# Shaping a nanobody against a Paenibacillus sigma factor

The target is a sigma factor from Paenibacillus, or possibly one domain of it. Sigma factors direct bacterial RNA polymerase to promoters. The site lies mostly on helices and mixes hydrophobic side chains with polar and charged ones.

Target sequence: MITTNVSSFNPDTLNHIFNFILRGVNEEDREDVKQDSIVQILTAIHKGNIKKDISTFSHTVIKRSVVDYYT

Starting binder, a nanobody of 120 residues: EVQLAESGGGLVEPGGSLRLSCAASGRTDSIYLSGWGRQAPGKQRELVATIFRDGTIYYVDSVKGRFTISRDNAKNTVYLQMNSLKPEDTAVYYCNALGLDSSGDLFFSWGQGTQVTVSS

Backbone model:
């Protein structure tokens, strides 16, 4: 049975979303933006707070992280 | 990227204890979680215990109260203390870590595995 725990999700899904959203972010800032997003997404998956689609949730979190990083 | 080396497996009687160790090297400052999975013969690999960068811990229900994950950041080492072992715990145990590779992409690293056998 496929688990819903953080370690069972496919990291390539997040990698694709990061590559798409972070194209407009300076290379030197990307790891810092990723770190904030990764912690939020992994925490939400662990708590079971994602009721629909991990991809959609992750897009939202990553976009917010970019905005917050530069505010 | 992260390289993982686990040790501590063996043969133990039911009710016994073992302590597994996992030493990490490489890009250890970019690890977001690490932990242990296991795979019994003919079964899918399952996560057993996970520790997040912030210290939050997860266990699969079947090991709660019996297994303890801990971390020594100075040694970049993660431990799994396994108490009250049952025959159902027999499996190859794999250390894992989720971190960033050299390209900055998320990547799961897995160790080679260490056999744990619980049998009388």
């Amino acid at each position: 049975m496929i688990t819903t725990n953080v370690s069972s999700f496919n990291p390539d899904t997040l990698n694709h979303i990061f590559n798409f959203i972070l194209r407009g972010v300076n290379e030197e800032d990307r790891e810092d933006v990723k770190q904030d997003s990764i912690v939020q997404i992994l925490t939400a998956i662990h708590k079971g707070n994602i009721k629909k689609d991990i991809s959609t949730f992750s897009h939202t979190v990553i976009k917010r992280s970019v905005v917050d990083y530069y505010t | 990227e992260v390289q993982l080396a686990e040790s501590g497996g063996g043969l133990v009687e039911p009710g016994g204890s073992l302590r597994l160790s996992c030493a990490a090297s490489g890009r250890t400052d970019s690890i977001y979680l690490s932990g242990w999975g296991r795979q019994a013969p003919g079964k899918q690999r399952e996560l057993v215990a996970t520790i997040f960068r912030d210290g939050t811990i997860y266990y699969v229900d079947s090991v709660k109260g019996r297994f303890t994950i801990s971390r020594d950041n100075a040694k970049n080492t993660v431990y799994l203390q396994m108490n009250s072992l049952k025959p159902e715990d027999t499996a190859v145990y794999y250390c894992n870590a989720l971190g960033l590779d050299s390209s900055g992409d998320l990547f799961f690293s897995w160790g080679q595995g260490t056999q744990v056998t619980v049998s009388s």

Residues are numbered sequentially along each chain, not by an antibody scheme, and CDR1, CDR2 and CDR3 are the nanobody's binding loops. Every structure and shift in binding here is computed, and none is confirmed by experiment. Each mutant is made from, and compared with, the best binder so far, called the parent.

## 1. Tyr32Leu

How would binding shift if the binder took on Tyr32Leu? It would probably stay about the same, so the starting design remains the parent.

In CDR1, Tyr32 rests against the target's Ile38 and Leu42, whereas the smaller leucine only grazes target Gln35 and Ile38. The binder repositions, and its Arg27 loses a salt bridge to target Glu31. Among other rearrangements, binder Leu33 reaches target Leu42 and binder Phe52 trades target Val6 for Val39. Gains and losses may roughly cancel.

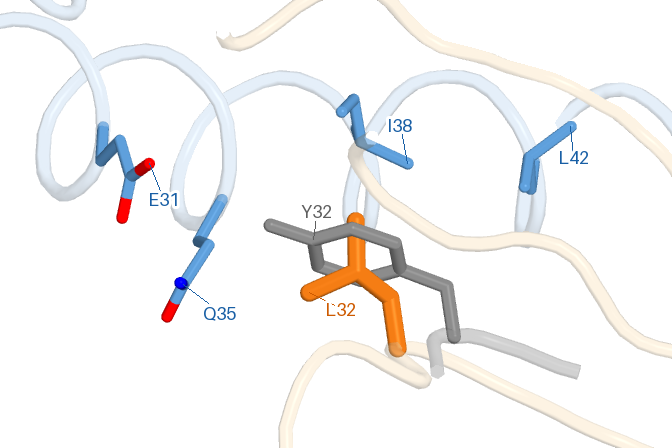
Tyr32Leu, with the old side chain in gray, the new one in orange, and target Glu31, Gln35, Ile38 and Leu42 in blue. Here and below, any dashes link polar atoms that lie close in one sampled model; the description keeps to bonds found in a majority of the models.

## 2. Tyr58Trp

Does Tyr58Trp improve binding, or is it a liability? It is predicted to improve binding, and this mutant becomes the parent.

Either ring at this CDR2 position only brushes target Asn5, so the local contact does not explain the gain. Elsewhere, binder Leu33 and Phe52 both settle against target Leu42. The larger ring may help indirectly, by favoring a fit that buries this hydrophobic residue better.

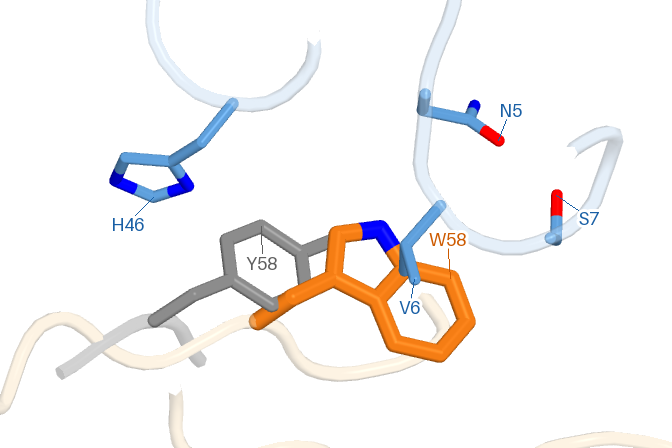
Tyr58Trp with target Asn5, Val6, Ser7 and His46.

## 3. Asp29Ser/Arg53Ile

Could Asp29Ser/Arg53Ile cost the binder some of its grip? No, the modelled grip stays much as before, and neither change is kept.

Position 29 in CDR1 makes no lasting contact with either side chain. In CDR2, Arg53 skims target Gln35 and Val39, while isoleucine packs against Val39. That hydrophobic pairing may be offset by binder Leu33 losing its contact with target Leu42.

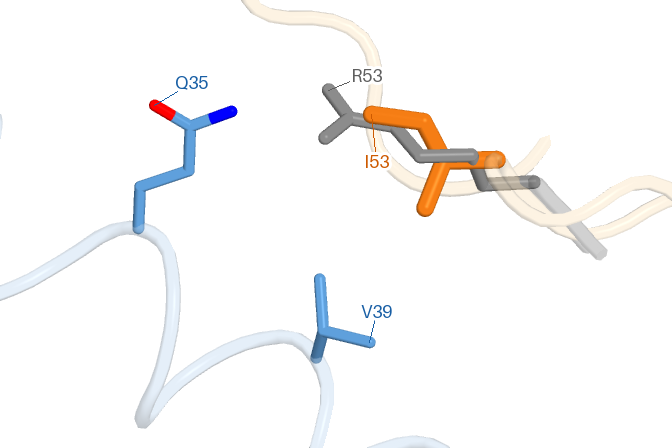
Arg53Ile with target Gln35 and Val39.

## 4. Tyr32Gly/Asp105Ser

Does Tyr32Gly/Asp105Ser sacrifice binding strength? Yes, predicted strength falls sharply, and the parent stays.

In the parent, Tyr32 lies across target Gln35, Ile38, Val39 and Leu42. Binder Asp105, in CDR3, touches target Asn15 and forms a salt bridge with target Lys34. Glycine removes the ring and serine removes the charge. The mutant has no reliable bound model, and either loss, or both, could be responsible.

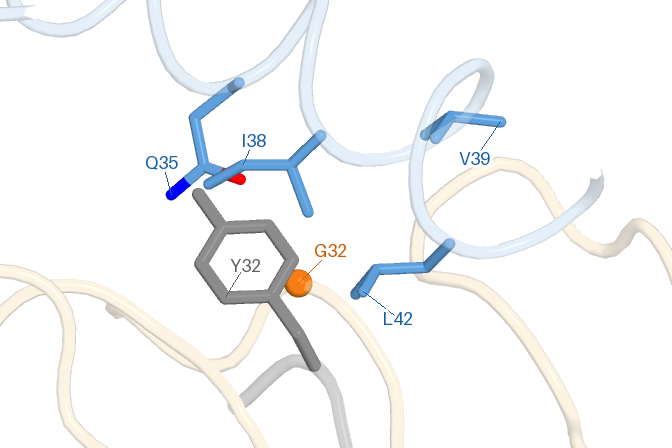
Tyr32Gly with target Gln35, Ile38, Val39 and Leu42.

## 5. Arg53Phe

How would binding shift with Arg53Phe? It would probably change little, and the parent is retained.

Phenylalanine turns arginine's glancing touch into packing against target Val39, but binder Tyr32 loses its packing on target Gln35. A hydrophobic side chain seems to fit at position 53 without being enough to help on its own.

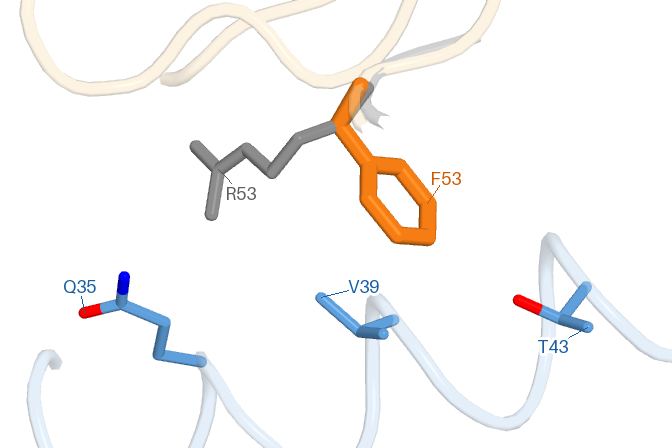
Arg53Phe with target Gln35, Val39 and Thr43.

## 6. Tyr32Arg

Does Tyr32Arg improve binding, or is it a liability? It is a predicted liability and is not kept.

Arginine contacts and hydrogen-bonds to target Gln35, but gives up tyrosine's packing on Ile38, Val39 and Leu42. The binder shifts: its Thr50 gains a hydrogen bond to target His46, while its Phe52 leaves that histidine and its Leu98 leaves target Pro11. A flexible, charged side chain probably covers the hydrophobic patch less well than a ring.

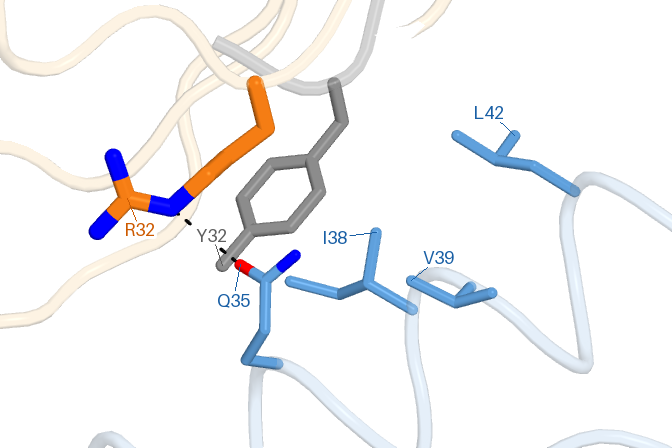
Tyr32Arg with target Gln35, Ile38, Val39 and Leu42.

## 7. Thr50Phe/Phe52Ser

Could Thr50Phe/Phe52Ser cost the binder some of its grip? Yes, the computed grip loosens greatly, so both changes are dropped.

In the parent's CDR2, Thr50 just reaches target Val6, and Phe52 sits against target Leu42 and His46. The mutant cannot be placed on the target with confidence. Phenylalanine may crowd position 50, and the small, polar serine may leave target Leu42 less covered, but the two effects cannot be separated.

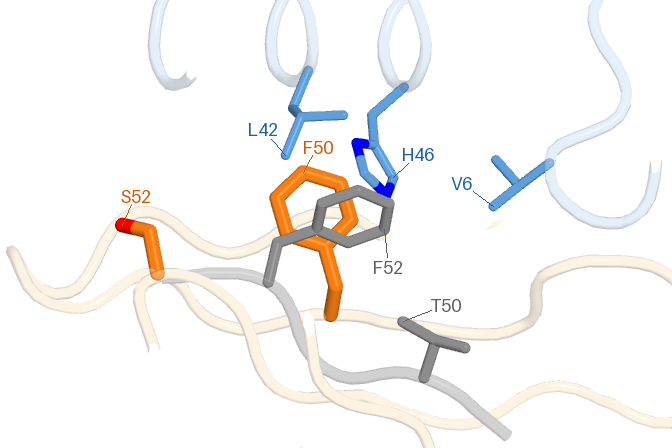
Thr50Phe/Phe52Ser with target Val6, Leu42 and His46.

## 8. Gly104Ala/Leu106Gly

Does Gly104Ala/Leu106Gly sacrifice binding strength? Yes, a large loss is expected, and the parent stands.

In CDR3, Gly104 makes a backbone hydrogen bond to target Lys34. Binder Leu106 makes another to target Asn15 and nestles against target Leu14 and Ile38. No dependable complex emerges for the mutant. Alanine could restrict a backbone shape that glycine allows, while glycine at 106 strips away a hydrophobic side chain. Neither change can be singled out here.

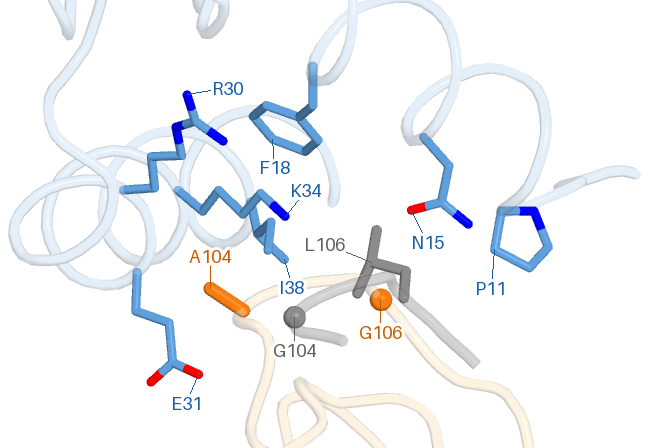
Gly104Ala/Leu106Gly laid onto the parent's pose, with target residues including Asn15, Phe18, Lys34 and Ile38.

## 9. Arg53Ile

How would binding shift if the binder took on Arg53Ile alone? It would probably stay about level, leaving the parent in place.

As in mutant 3, isoleucine packs against target Val39, which arginine only skims, and binder Leu33 parts from target Leu42. The matching result suggests that Asp29Ser has little influence in that earlier pair.

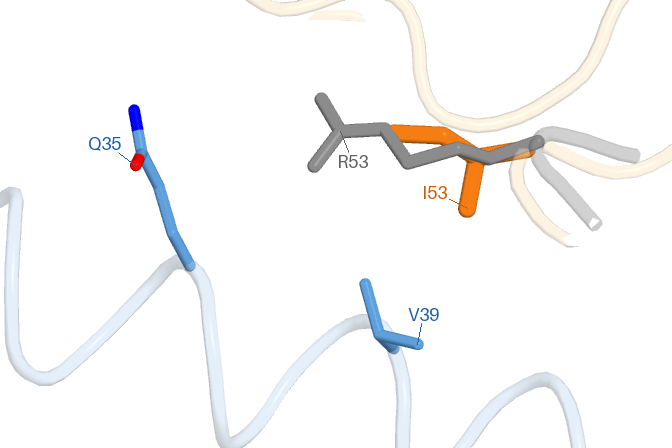
Arg53Ile with target Gln35 and Val39.

## 10. Thr56Tyr/Leu106His

Does Thr56Tyr/Leu106His improve binding, or is it a liability? It is predicted to be a severe liability and is discarded.

Binder Thr56, in CDR2, leans on target His46, and binder Leu106 on target Leu14 and Ile38. The mutant's placement is too uncertain to assign contacts. Tyrosine may be too bulky, or the polar histidine may suit the hydrophobic site poorly. Since the changes come together, the cause stays open.

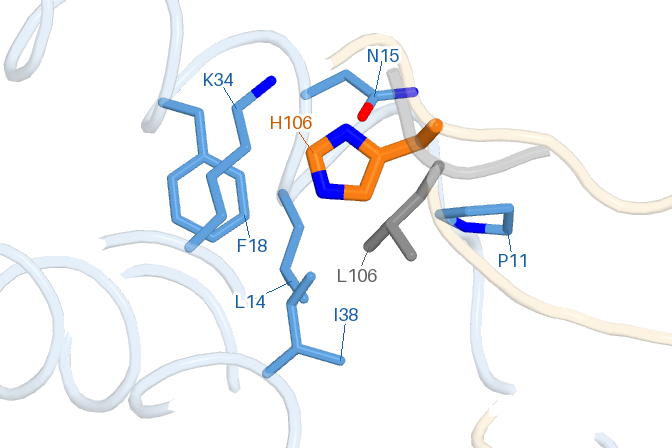
Leu106His laid onto the parent's pose, with target residues including Leu14, Asn15, Phe18 and Ile38.

## 11. Phe52Tyr

Could Phe52Tyr cost the binder some of its grip? No, the predicted grip is about as before, and the parent is unchanged.

Tyrosine keeps phenylalanine's contact with target His46 but not the one with Leu42. The added hydroxyl appears to be tolerated, though it finds no hydrogen bond with the target.

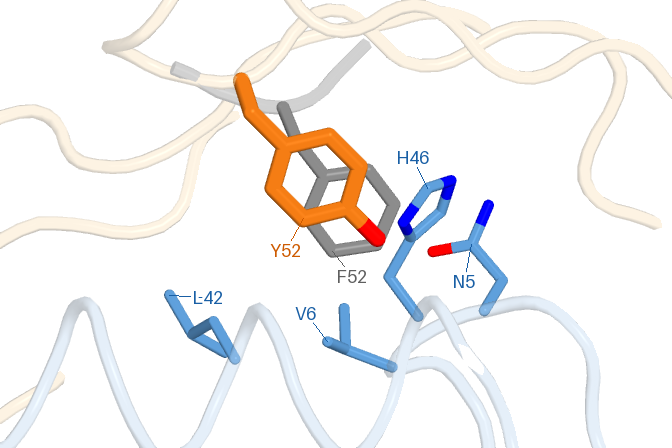
Phe52Tyr with target Asn5, Val6, Leu42 and His46.

## 12. Leu106Asp

Does Leu106Asp sacrifice binding strength? Yes, computed strength drops steeply, so leucine stays.

This change alone leaves the binder without a trustworthy bound position. Aspartate would put a charge where leucine meets the target's hydrophobic Leu14 and Ile38, and burying an unpaired charge is costly. That likely explains the loss, and it makes position 106 a plausible contributor in mutants 8 and 10.

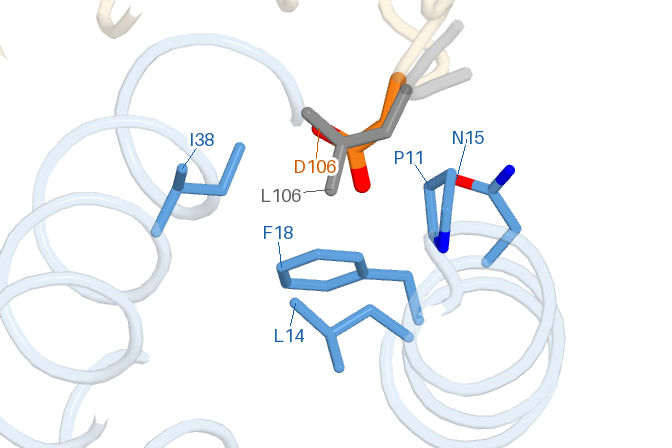
Leu106Asp laid onto the parent's pose, with target Pro11, Leu14, Asn15, Phe18 and Ile38.

## 13. Tyr32Glu

How would binding shift with Tyr32Glu? It is predicted to weaken greatly, and the change is rejected.

The ring spanning target Gln35, Ile38, Val39 and Leu42 gives way to a carboxylate, and no reliable complex is found. Leucine is tolerated here while both arginine and glutamate do worse, which suggests that this patch prefers an uncharged, largely hydrophobic partner.

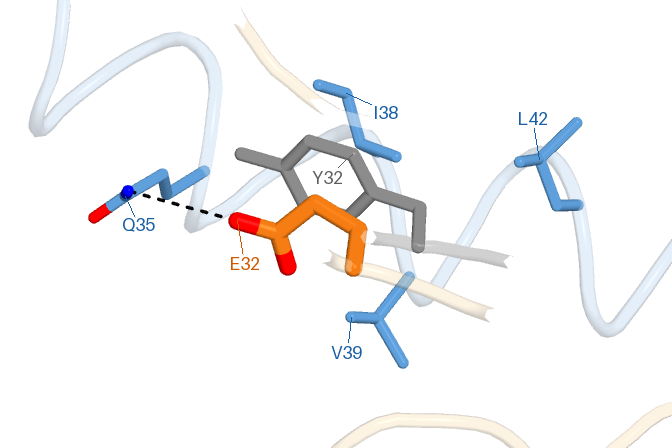
Tyr32Glu with target Gln35, Ile38, Val39 and Leu42.

## 14. Leu98Trp

Does Leu98Trp improve binding, or is it a liability? It is a liability in the predictions, so the parent keeps leucine.

In CDR3, Leu98 contacts target Pro11 and Leu42. Tryptophan keeps both and adds target Phe9, while binder Leu33 and Thr50 gain contacts with target His46, including a hydrogen bond from Thr50. These contacts do not explain the decline, although the bulky ring may strain the fit.

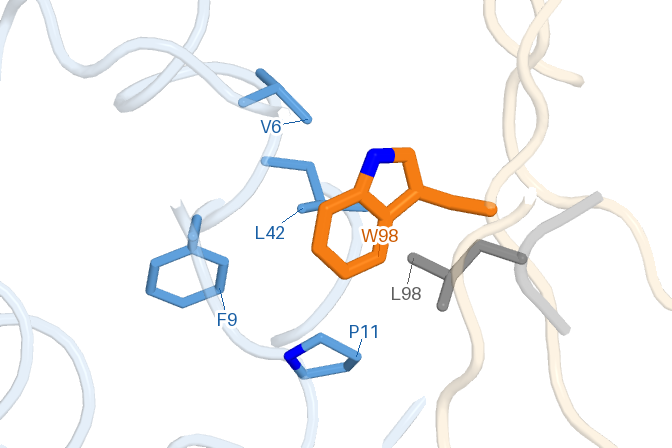
Leu98Trp with target Val6, Phe9, Pro11 and Leu42.

## 15. Ile57Gln/Leu98Ile

Could Ile57Gln/Leu98Ile cost the binder some of its grip? Yes, the modelled grip loosens, and neither change is carried forward.

In CDR2, glutamine loses Ile57's faint touch on target His46. At position 98, isoleucine holds target Leu42 but lets go of Pro11, perhaps because it branches closer to the backbone. Either change may contribute. Binder Thr50 and Trp58 gain hydrogen bonds to target His46, the latter to its backbone, but these apparently do not compensate.

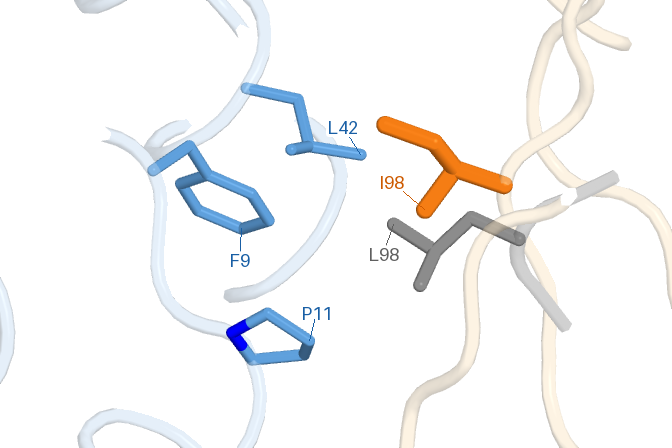
Leu98Ile with target Phe9, Pro11 and Leu42.

## 16. Phe52Val/Arg53Ile

Does Phe52Val/Arg53Ile sacrifice binding strength? No, predicted strength improves greatly, and this mutant becomes the parent.

Valine keeps phenylalanine's contacts with target Leu42 and His46, and isoleucine packs against target Val39, which arginine only skims. Binder Asp54 now also meets Val39 and hydrogen-bonds to target Thr43, while binder Thr50 hydrogen-bonds to target His46. The smaller valine may let CDR2 settle closer to the helix. Arg53Ile alone is neutral, so adding Phe52Val makes the difference, but whether valine helps without Ile53 is untested.

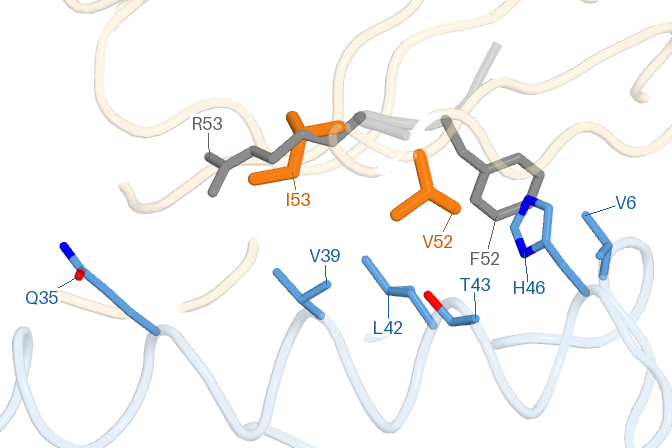
Phe52Val/Arg53Ile with target Val6, Gln35, Val39, Leu42, Thr43 and His46.

## What this target wants from a binder

The best design overall is mutant 16, which carries Phe52Val/Arg53Ile/Tyr58Trp. It is predicted to bind far better than the starting design, with moderate confidence in the modelled interface.

Final sequence: EVQLAESGGGLVEPGGSLRLSCAASGRTDSIYLSGWGRQAPGKQRELVATIVIDGTIWYVDSVKGRFTISRDNAKNTVYLQMNSLKPEDTAVYYCNALGLDSSGDLFFSWGQGTQVTVSS

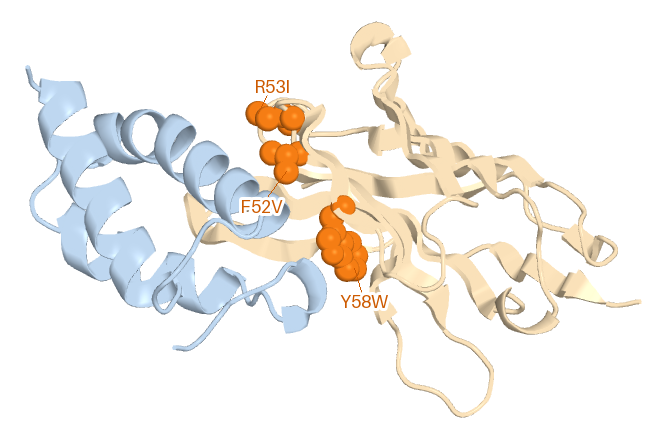
The whole final complex, with the target in pale blue, the binder in pale orange, and the side chains that differ from the start as orange spheres.

The predictions favor covering the target's hydrophobic surfaces with uncharged side chains of fitting size. In CDR3, that means leucine at 106 against target Leu14 and Ile38, and leucine at 98 against target Phe9, Pro11 and Leu42. Backbone hydrogen bonds from binder Gly104 and Leu106 to target Lys34 and Asn15 accompany this packing. In CDR1, position 32 suits tyrosine over target Gln35, Ile38 and Val39, with leucine tolerated in the starting design.

In CDR2, the predictions favor compact, hydrophobic Val52 and Ile53 together along target Val39, Leu42 and His46, flanked by hydrogen bonds from binder Thr50 and Asp54. They also favor tryptophan at 58, which in the final complex lies against target Val6, Ser7 and His46.

They disfavor either charge at binder position 32, aspartate at 106 and tryptophan at 98. Cutting positions 32, 52 or 106 down to glycine or serine also looks risky, though that evidence comes only from paired changes. Added contacts alone are a poor guide, since the hydrogen bond from binder Thr50 to target His46 appears in poorer mutants as well as in the best. The predictions favor such polar contacts when the hydrophobic packing around them still fits.